# Side chains at the interface of a minibinder and ribosomal protein eS12y

The target was eS12y, a protein of the small ribosomal subunit of Arabidopsis thaliana. Its site was a mostly helical surface where nonpolar side chains lay among charged ones.

Target sequence: SGDEAVAAPVVPPVAEAAVIPEDMDVSTALELTVRKSRAYGGVVRGLHESAKLIEKRNAQLCVLAEDCNQPDYVKLVKALCADHSIKLLTVPSAKTLGEWAGLCKIDSEGNARKVVGCSCLVIKDFGEETTALNIVKKHLDSN

Starting minibinder, 65 residues: NDSDFDEFVRLFEELKKKGALSPDVQWLLSEGYKILKRRPGAGSSEAFKTALEILRKIAEEYDNQ

This is the structural model for those sequences.
Amino acid sequence: SGDEAVAAPVVPPVAEAAVIPEDMDVSTALELTVRKSRAYGGVVRGLHESAKLIEKRNAQLCVLAEDCNQPDYVKLVKALCADHSIKLLTVPSAKTLGEWAGLCKIDSEGNARKVVGCSCLVIKDFGEETTALNIVKKHLDSN
Amino acid sequence: NDSDFDEFVRLFEELKKKGALSPDVQWLLSEGYKILKRRPGAGSSEAFKTALEILRKIAEEYDNQ
């Protein structure tokens, strides 16, 4: 098993420093999809900008953090996506989403510091088709 | 309907003055209100219904403190 990134296996299933695409879970696939889209300039971060894109139907996917102290906010964004037929996935933590979206500082040792939480982002352009994107799309289609 | 829209405006302004709305929720409701003013008939949207339900809930909770 791998203790580095994916452990407890968890395990072992786990595991391992490298994630095998066929065993990639949806959360990992979503992370890779967000990061790829960011490289193409396809990620829009923050509630205000995300809401504008959703309302204009210029969004492929909305990703929303469900931190427990903002349940009314979550309901509103979900309803907005429903009105505009925008697909939505949730993650448990705004800190995690912020890291994926690049809202952090990298210290001299290469570690992420001062992560700014991101409660909502929109992907308007996925960039390239990847195994991770296909996993995310398959998950959206089955739900 | 028009009476739900009037209720929305009343509750939103009252709760905003009382500081009973979180900044993110307040912003979303404020932007939704501006959009509703520009698009007649949008009051039947799921976002509007959800917004009104949230305002009613918060007002009720505030009164029960």

All structures and binding outcomes here came from computation, and none was measured.

In the starting model, binder helix 2 lay against target L47, H48, A51 and E55 and reached across to D72, Y73 and L76. Binder helix 3 followed the target helix from D72 to D83. Each mutant carried one substitution in the binder and was compared with the running best, initially the starting design.

## The connecting loop and helix 3

R39→S decreased predicted affinity. Binder R39 sat in the loop between helices 2 and 3 and had no persistent partner on the target, yet the serine mutant could not be placed with confidence. The starting contacts did not explain the loss.

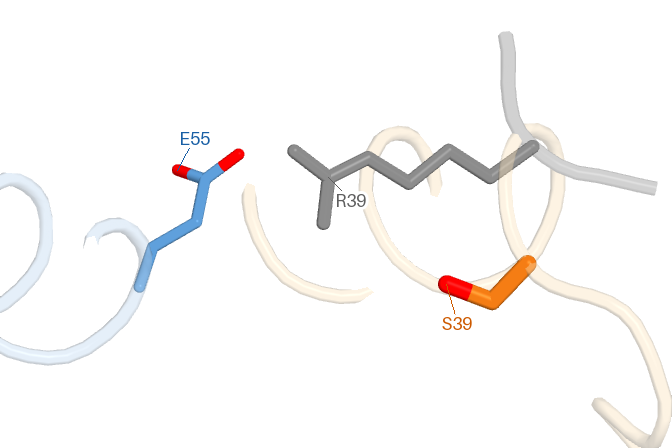
R39→S near target E55, with the old side chain in gray, the new one in orange and target residues in blue. These views use one predicted model apiece and draw its polar contacts as dashes; some don't hold up in repeat predictions, and the text doesn't count them.

E46→D was far inferior by the score. Binder E46, at the beginning of helix 3, had hydrogen-bonded to target D83 through its backbone, and the mutant gave no reliable binding mode. Aspartate keeps both the charge and the backbone, so the cause may have been indirect: its shorter side chain could alter the first helical turn or hold negative charge too near D83.

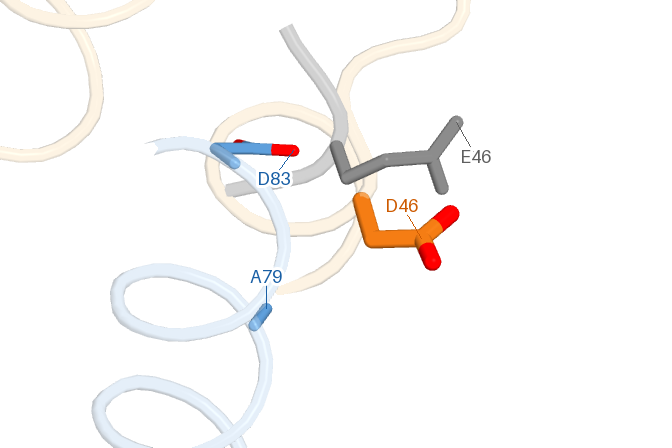
E46→D, shown with target A79 and D83.

With I54→H, predicted affinity decreased sharply. Farther along helix 3, the isoleucine had rested against target D72 and L76, whereas the histidine mutant's position on the target was uncertain. A polar ring was probably a poor replacement for a branched hydrocarbon beside that leucine.

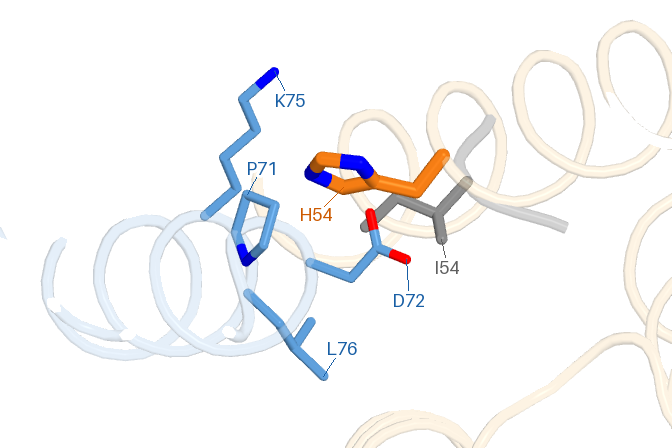
I54→H among target P71, D72, K75 and L76.

T50→L also brought a large decrease in predicted affinity. Binder T50 had fitted against target K75, L76 and A79, and no convincing complex emerged with leucine. The likely problem was size, since a longer side chain may not fit where two helices approach closely, however hydrophobic it is.

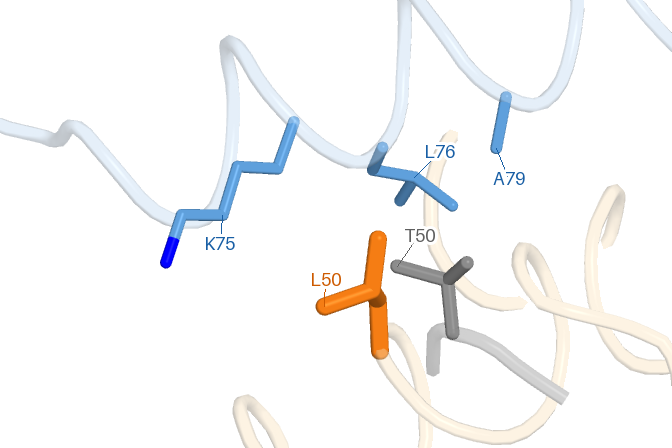
T50→L opposite target K75, L76 and A79.

## The aromatic contact on helix 2

The W27→H mutant was inferior by the score, so the starting design remained the running best. Binder W27 had covered target L47, H48 and A51 and formed a hydrogen bond to H48. With histidine, the docking became uncertain. Although histidine is aromatic and can form hydrogen bonds, it presumably offered too little nonpolar surface for this patch.

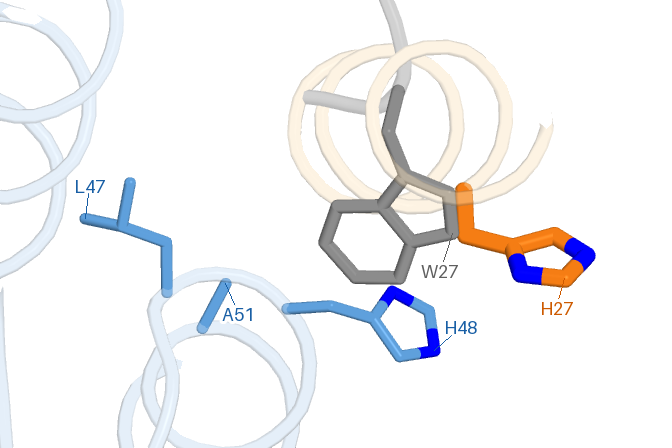
W27→H beside target L47, H48 and A51.

## Helix 3 along the target helix

A47→L was far superior by the score and became the running best. Near the beginning of helix 3, binder A47 had touched target A79 while its backbone hydrogen-bonded to D83. Leucine kept both interactions and extended to target L76, and neighboring binder E46 now also lay against A79. The larger side chain appeared to fill nonpolar space that a methyl group had left open, without disturbing the backbone bond.

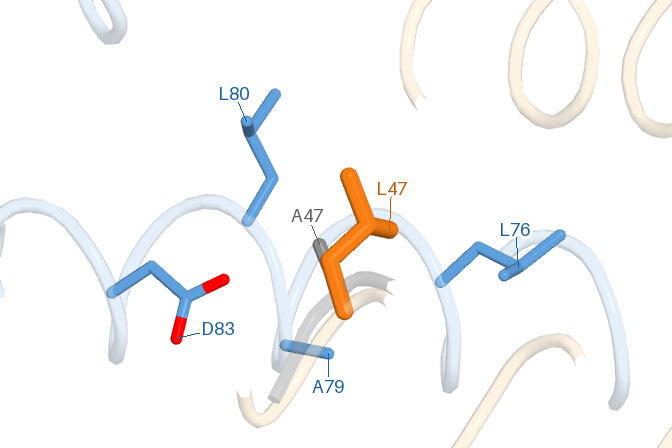
A47→L with target L76, A79, L80 and D83.

I54→H, now made in the design carrying binder L47, again decreased predicted affinity greatly. Isoleucine had still contacted target D72 and L76, and histidine again left the complex poorly defined. Better packing two turns away evidently could not compensate for a polar ring here.

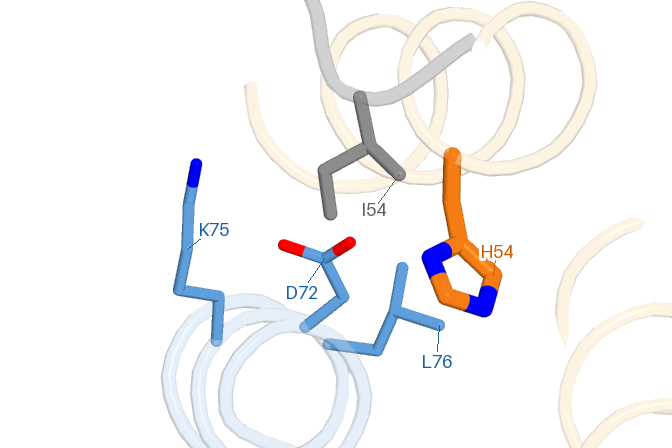
I54→H next to target D72, K75 and L76.

## The end of helix 2 and the loop

L36→F increased predicted affinity and was carried forward with A47→L. Neither leucine nor phenylalanine at this helix 2 position made lasting contact with the target, although binder L47 gained a contact with target L80. The ring may have adjusted the binder's own packing and hence the presentation of helix 3, but no direct contact accounted for the gain.

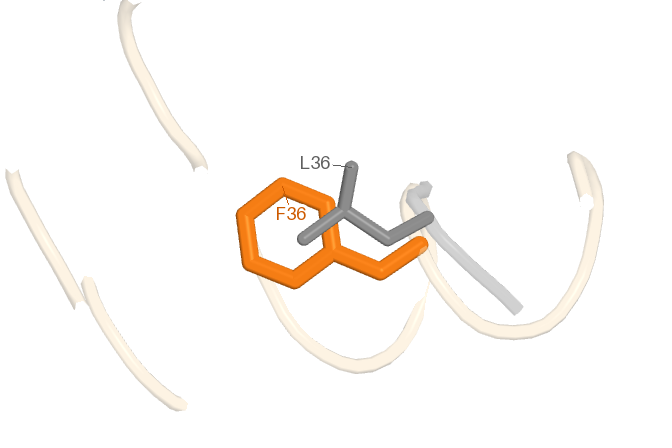
L36→F, with no target residue near enough to be drawn.

The S45→K mutant was far inferior by the score. Binder S45, in the loop just before helix 3, had hydrogen-bonded to target D83, and the lysine mutant had no dependable placement. Lysine might seem a natural partner for aspartate, but its amine sits at the end of a long, flexible chain and probably could not reproduce the serine's close approach.

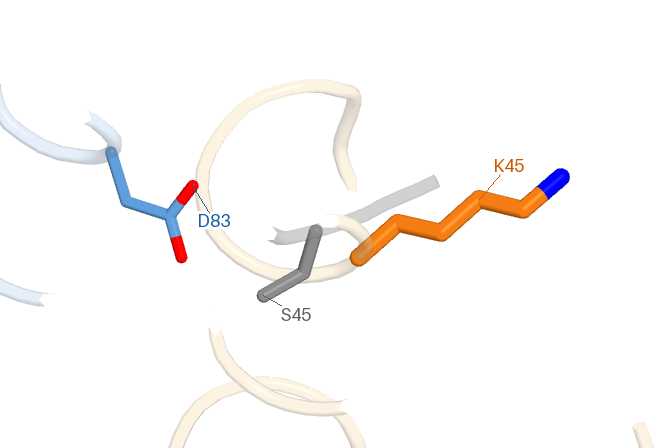
S45→K near target D83, with the mutant superimposed on the earlier design's pose.

## The flanks of the interface

Predicted affinity decreased with W27→S. The binder's tryptophan had spanned target L47, H48 and A51, while serine only grazed L47. Contacts shifted along helix 2: binder D24 left target L47 and hydrogen-bonded to Q70, binder L28 reached target V77, and binder V25 lost target L76. Binder E31 also moved away from target E55 and bonded to H48. The new contacts apparently did not repay the loss of the broad indole ring, consistent with the histidine result.

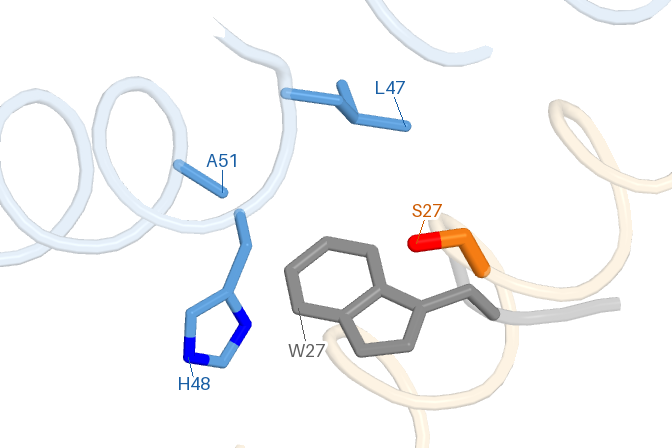
W27→S facing target L47, H48 and A51.

K57→N left predicted affinity essentially unchanged and was not kept. In the running best, this helix 3 lysine formed a salt bridge with target D72 but also lay near the positive charge of target K75. Asparagine made no consistent contact, so the loss of an attraction and the relief of a repulsion may have roughly cancelled.

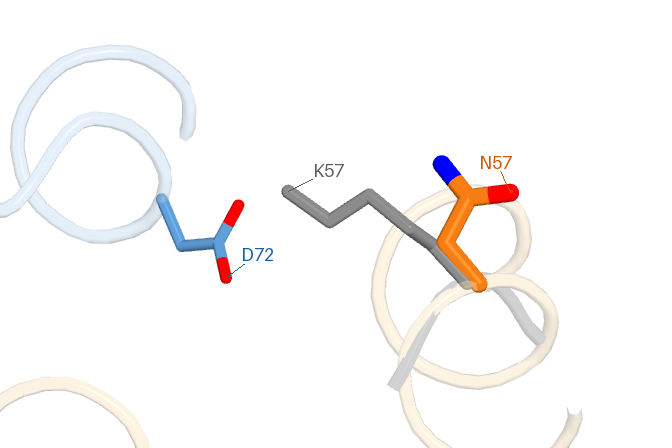
K57→N, shown with target D72.

## Around target D83

Reverting the binder with L47→A caused a large decrease in predicted affinity. Alanine retained the contact with target A79 and the backbone bond to D83, but did not reach L80. Binder V25 also lost target D72 and L76, and binder K57 moved away from target K75. Leucine was thus strongly favored over alanine with or without binder F36, supporting the idea that its bulk helped seat the binder.

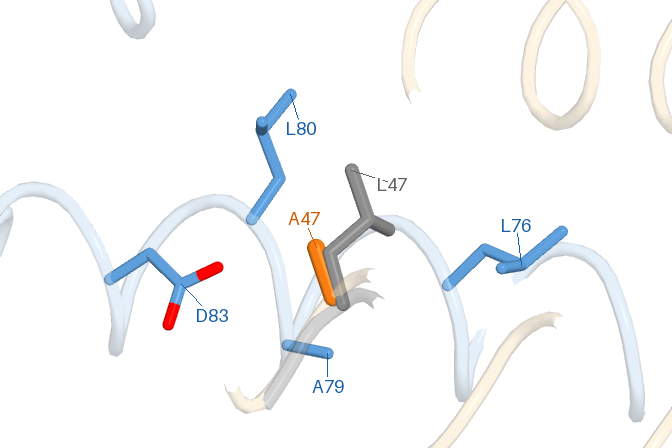
Binder L47→A among target L76, A79, L80 and D83.

S45→N was inferior by the score. Asparagine still touched target D83, but the serine's hydrogen bond was gone. Together with the lysine mutant, this suggested that the loop needed a small hydroxyl at just the right distance, and that polarity alone was insufficient.

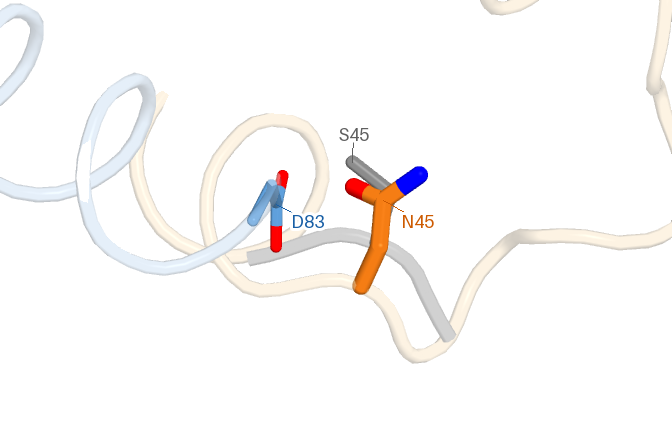
S45→N beside target D83.

## The binding face of helix 2

D24→E was about equal by the score, and aspartate stayed. Both side chains lay against target L47 and Y73. With charge and partners preserved, the extra methylene seemed to be accommodated without adding anything useful.

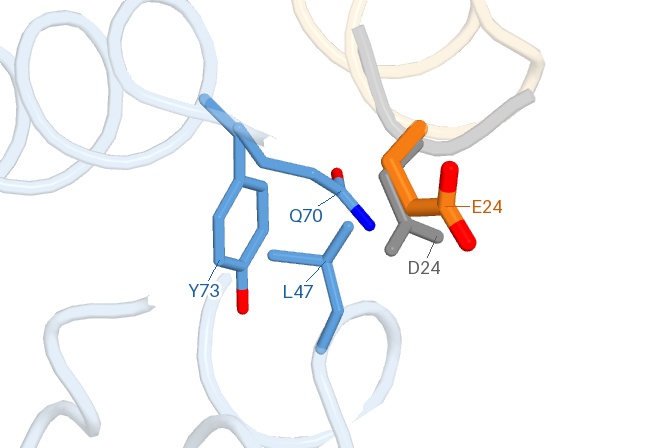
D24→E near target L47, Q70 and Y73.

For L28→K, predicted affinity decreased steeply. Binder L28 had nestled among target L47, Y73 and L76, and the mutant could not be docked reliably. Lysine would bring a charge into this hydrophobic cluster, where the cost of shedding water would probably go unrewarded.

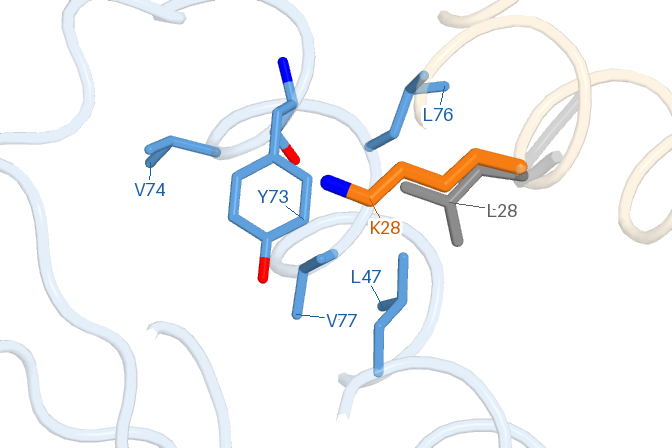
L28→K overlaid on the earlier design's pose, with target L47, Y73, V74, L76 and V77.

E31→F increased predicted affinity and joined A47→L + L36→F in the running best. Binder E31 had sat close to the similarly charged target E55. Phenylalanine instead made contact with target A51, K52, E55 and L80. Binder R38 gained a salt bridge to E55, although binder V25 lost its contact with target L76. The gain plausibly combined relief of repulsion with new packing, which this one substitution could not separate.

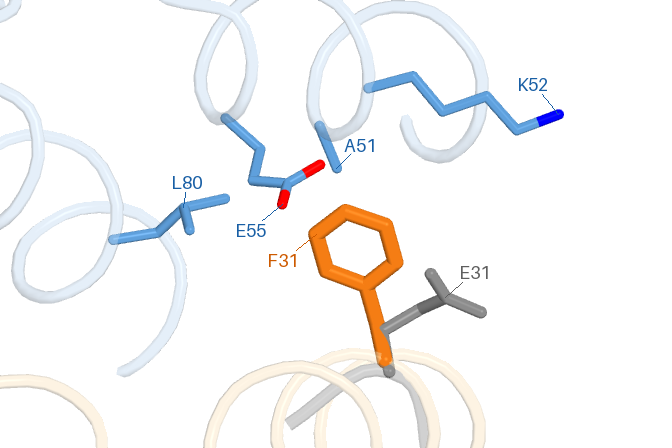
E31→F with target A51, K52, E55 and L80.

V25→A was inferior by the score and was not retained. The valine had leaned on target D72 and Y73, whereas alanine only brushed Q70 and L76. Binder D24 gained packing and a hydrogen bond with target Q70, but these apparently did not make up for the missing methyl groups.

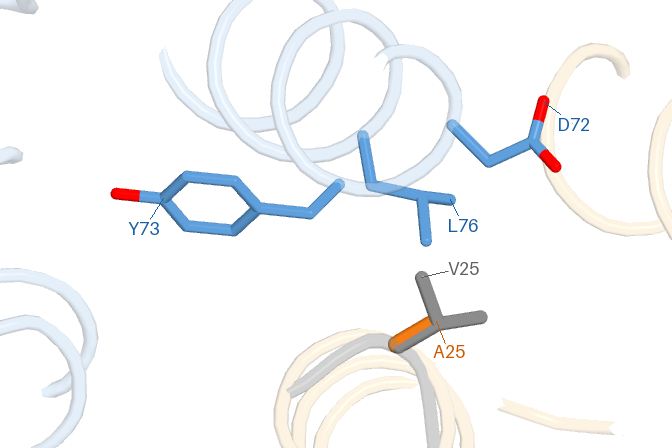
V25→A opposite target D72, Y73 and L76.

## The whole interface

The best design overall carried E31→F + L36→F + A47→L. It was far superior to the start by the score, and its interface was predicted with confidence.

Final sequence: NDSDFDEFVRLFEELKKKGALSPDVQWLLSFGYKIFKRRPGAGSSELFKTALEILRKIAEEYDNQ

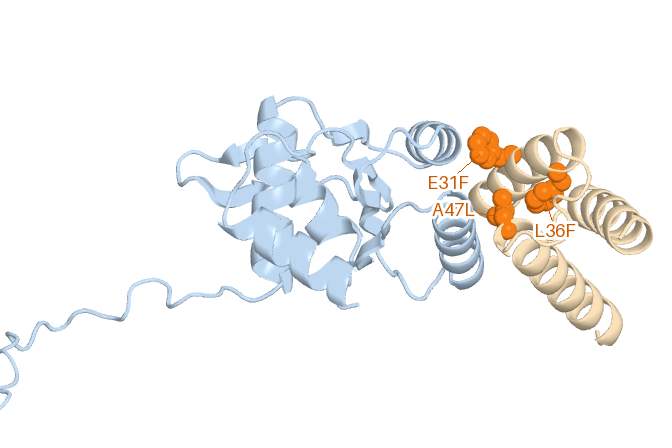
The final complex, with the target in pale blue, the binder in pale orange and the side chains that differ from the start as orange spheres.

The predictions favored a binder that covered the target's nonpolar surface at L47, A51, Y73, L76, A79 and L80 with two helices. On binder helix 2, that meant valine at 25, a broad tryptophan at 27, leucine at 28 and phenylalanine at 31, with phenylalanine at 36 apparently helping indirectly. On helix 3, it meant leucine at 47, a compact threonine at 50 and isoleucine at 54.

The favored polar contacts centered on two target acids. D83 accepted hydrogen bonds from binder S45 and the backbone of binder E46 and L47, and serine at 45 and glutamate at 46 were preferred to the replacements tried. Target E55 formed salt bridges with binder R38 and R39 in the final model, which may hint at why arginine was preferred to serine at 39. Binder positions 24 and 57 each tolerated the one alternative tested.

The predictions argued against charge at binder position 28, a polar ring at 54 and an acid at 31 facing target E55. They also disfavored smaller side chains at binder positions 25, 27 and 47, and longer ones at 45 and 50, where the target appeared to leave little room.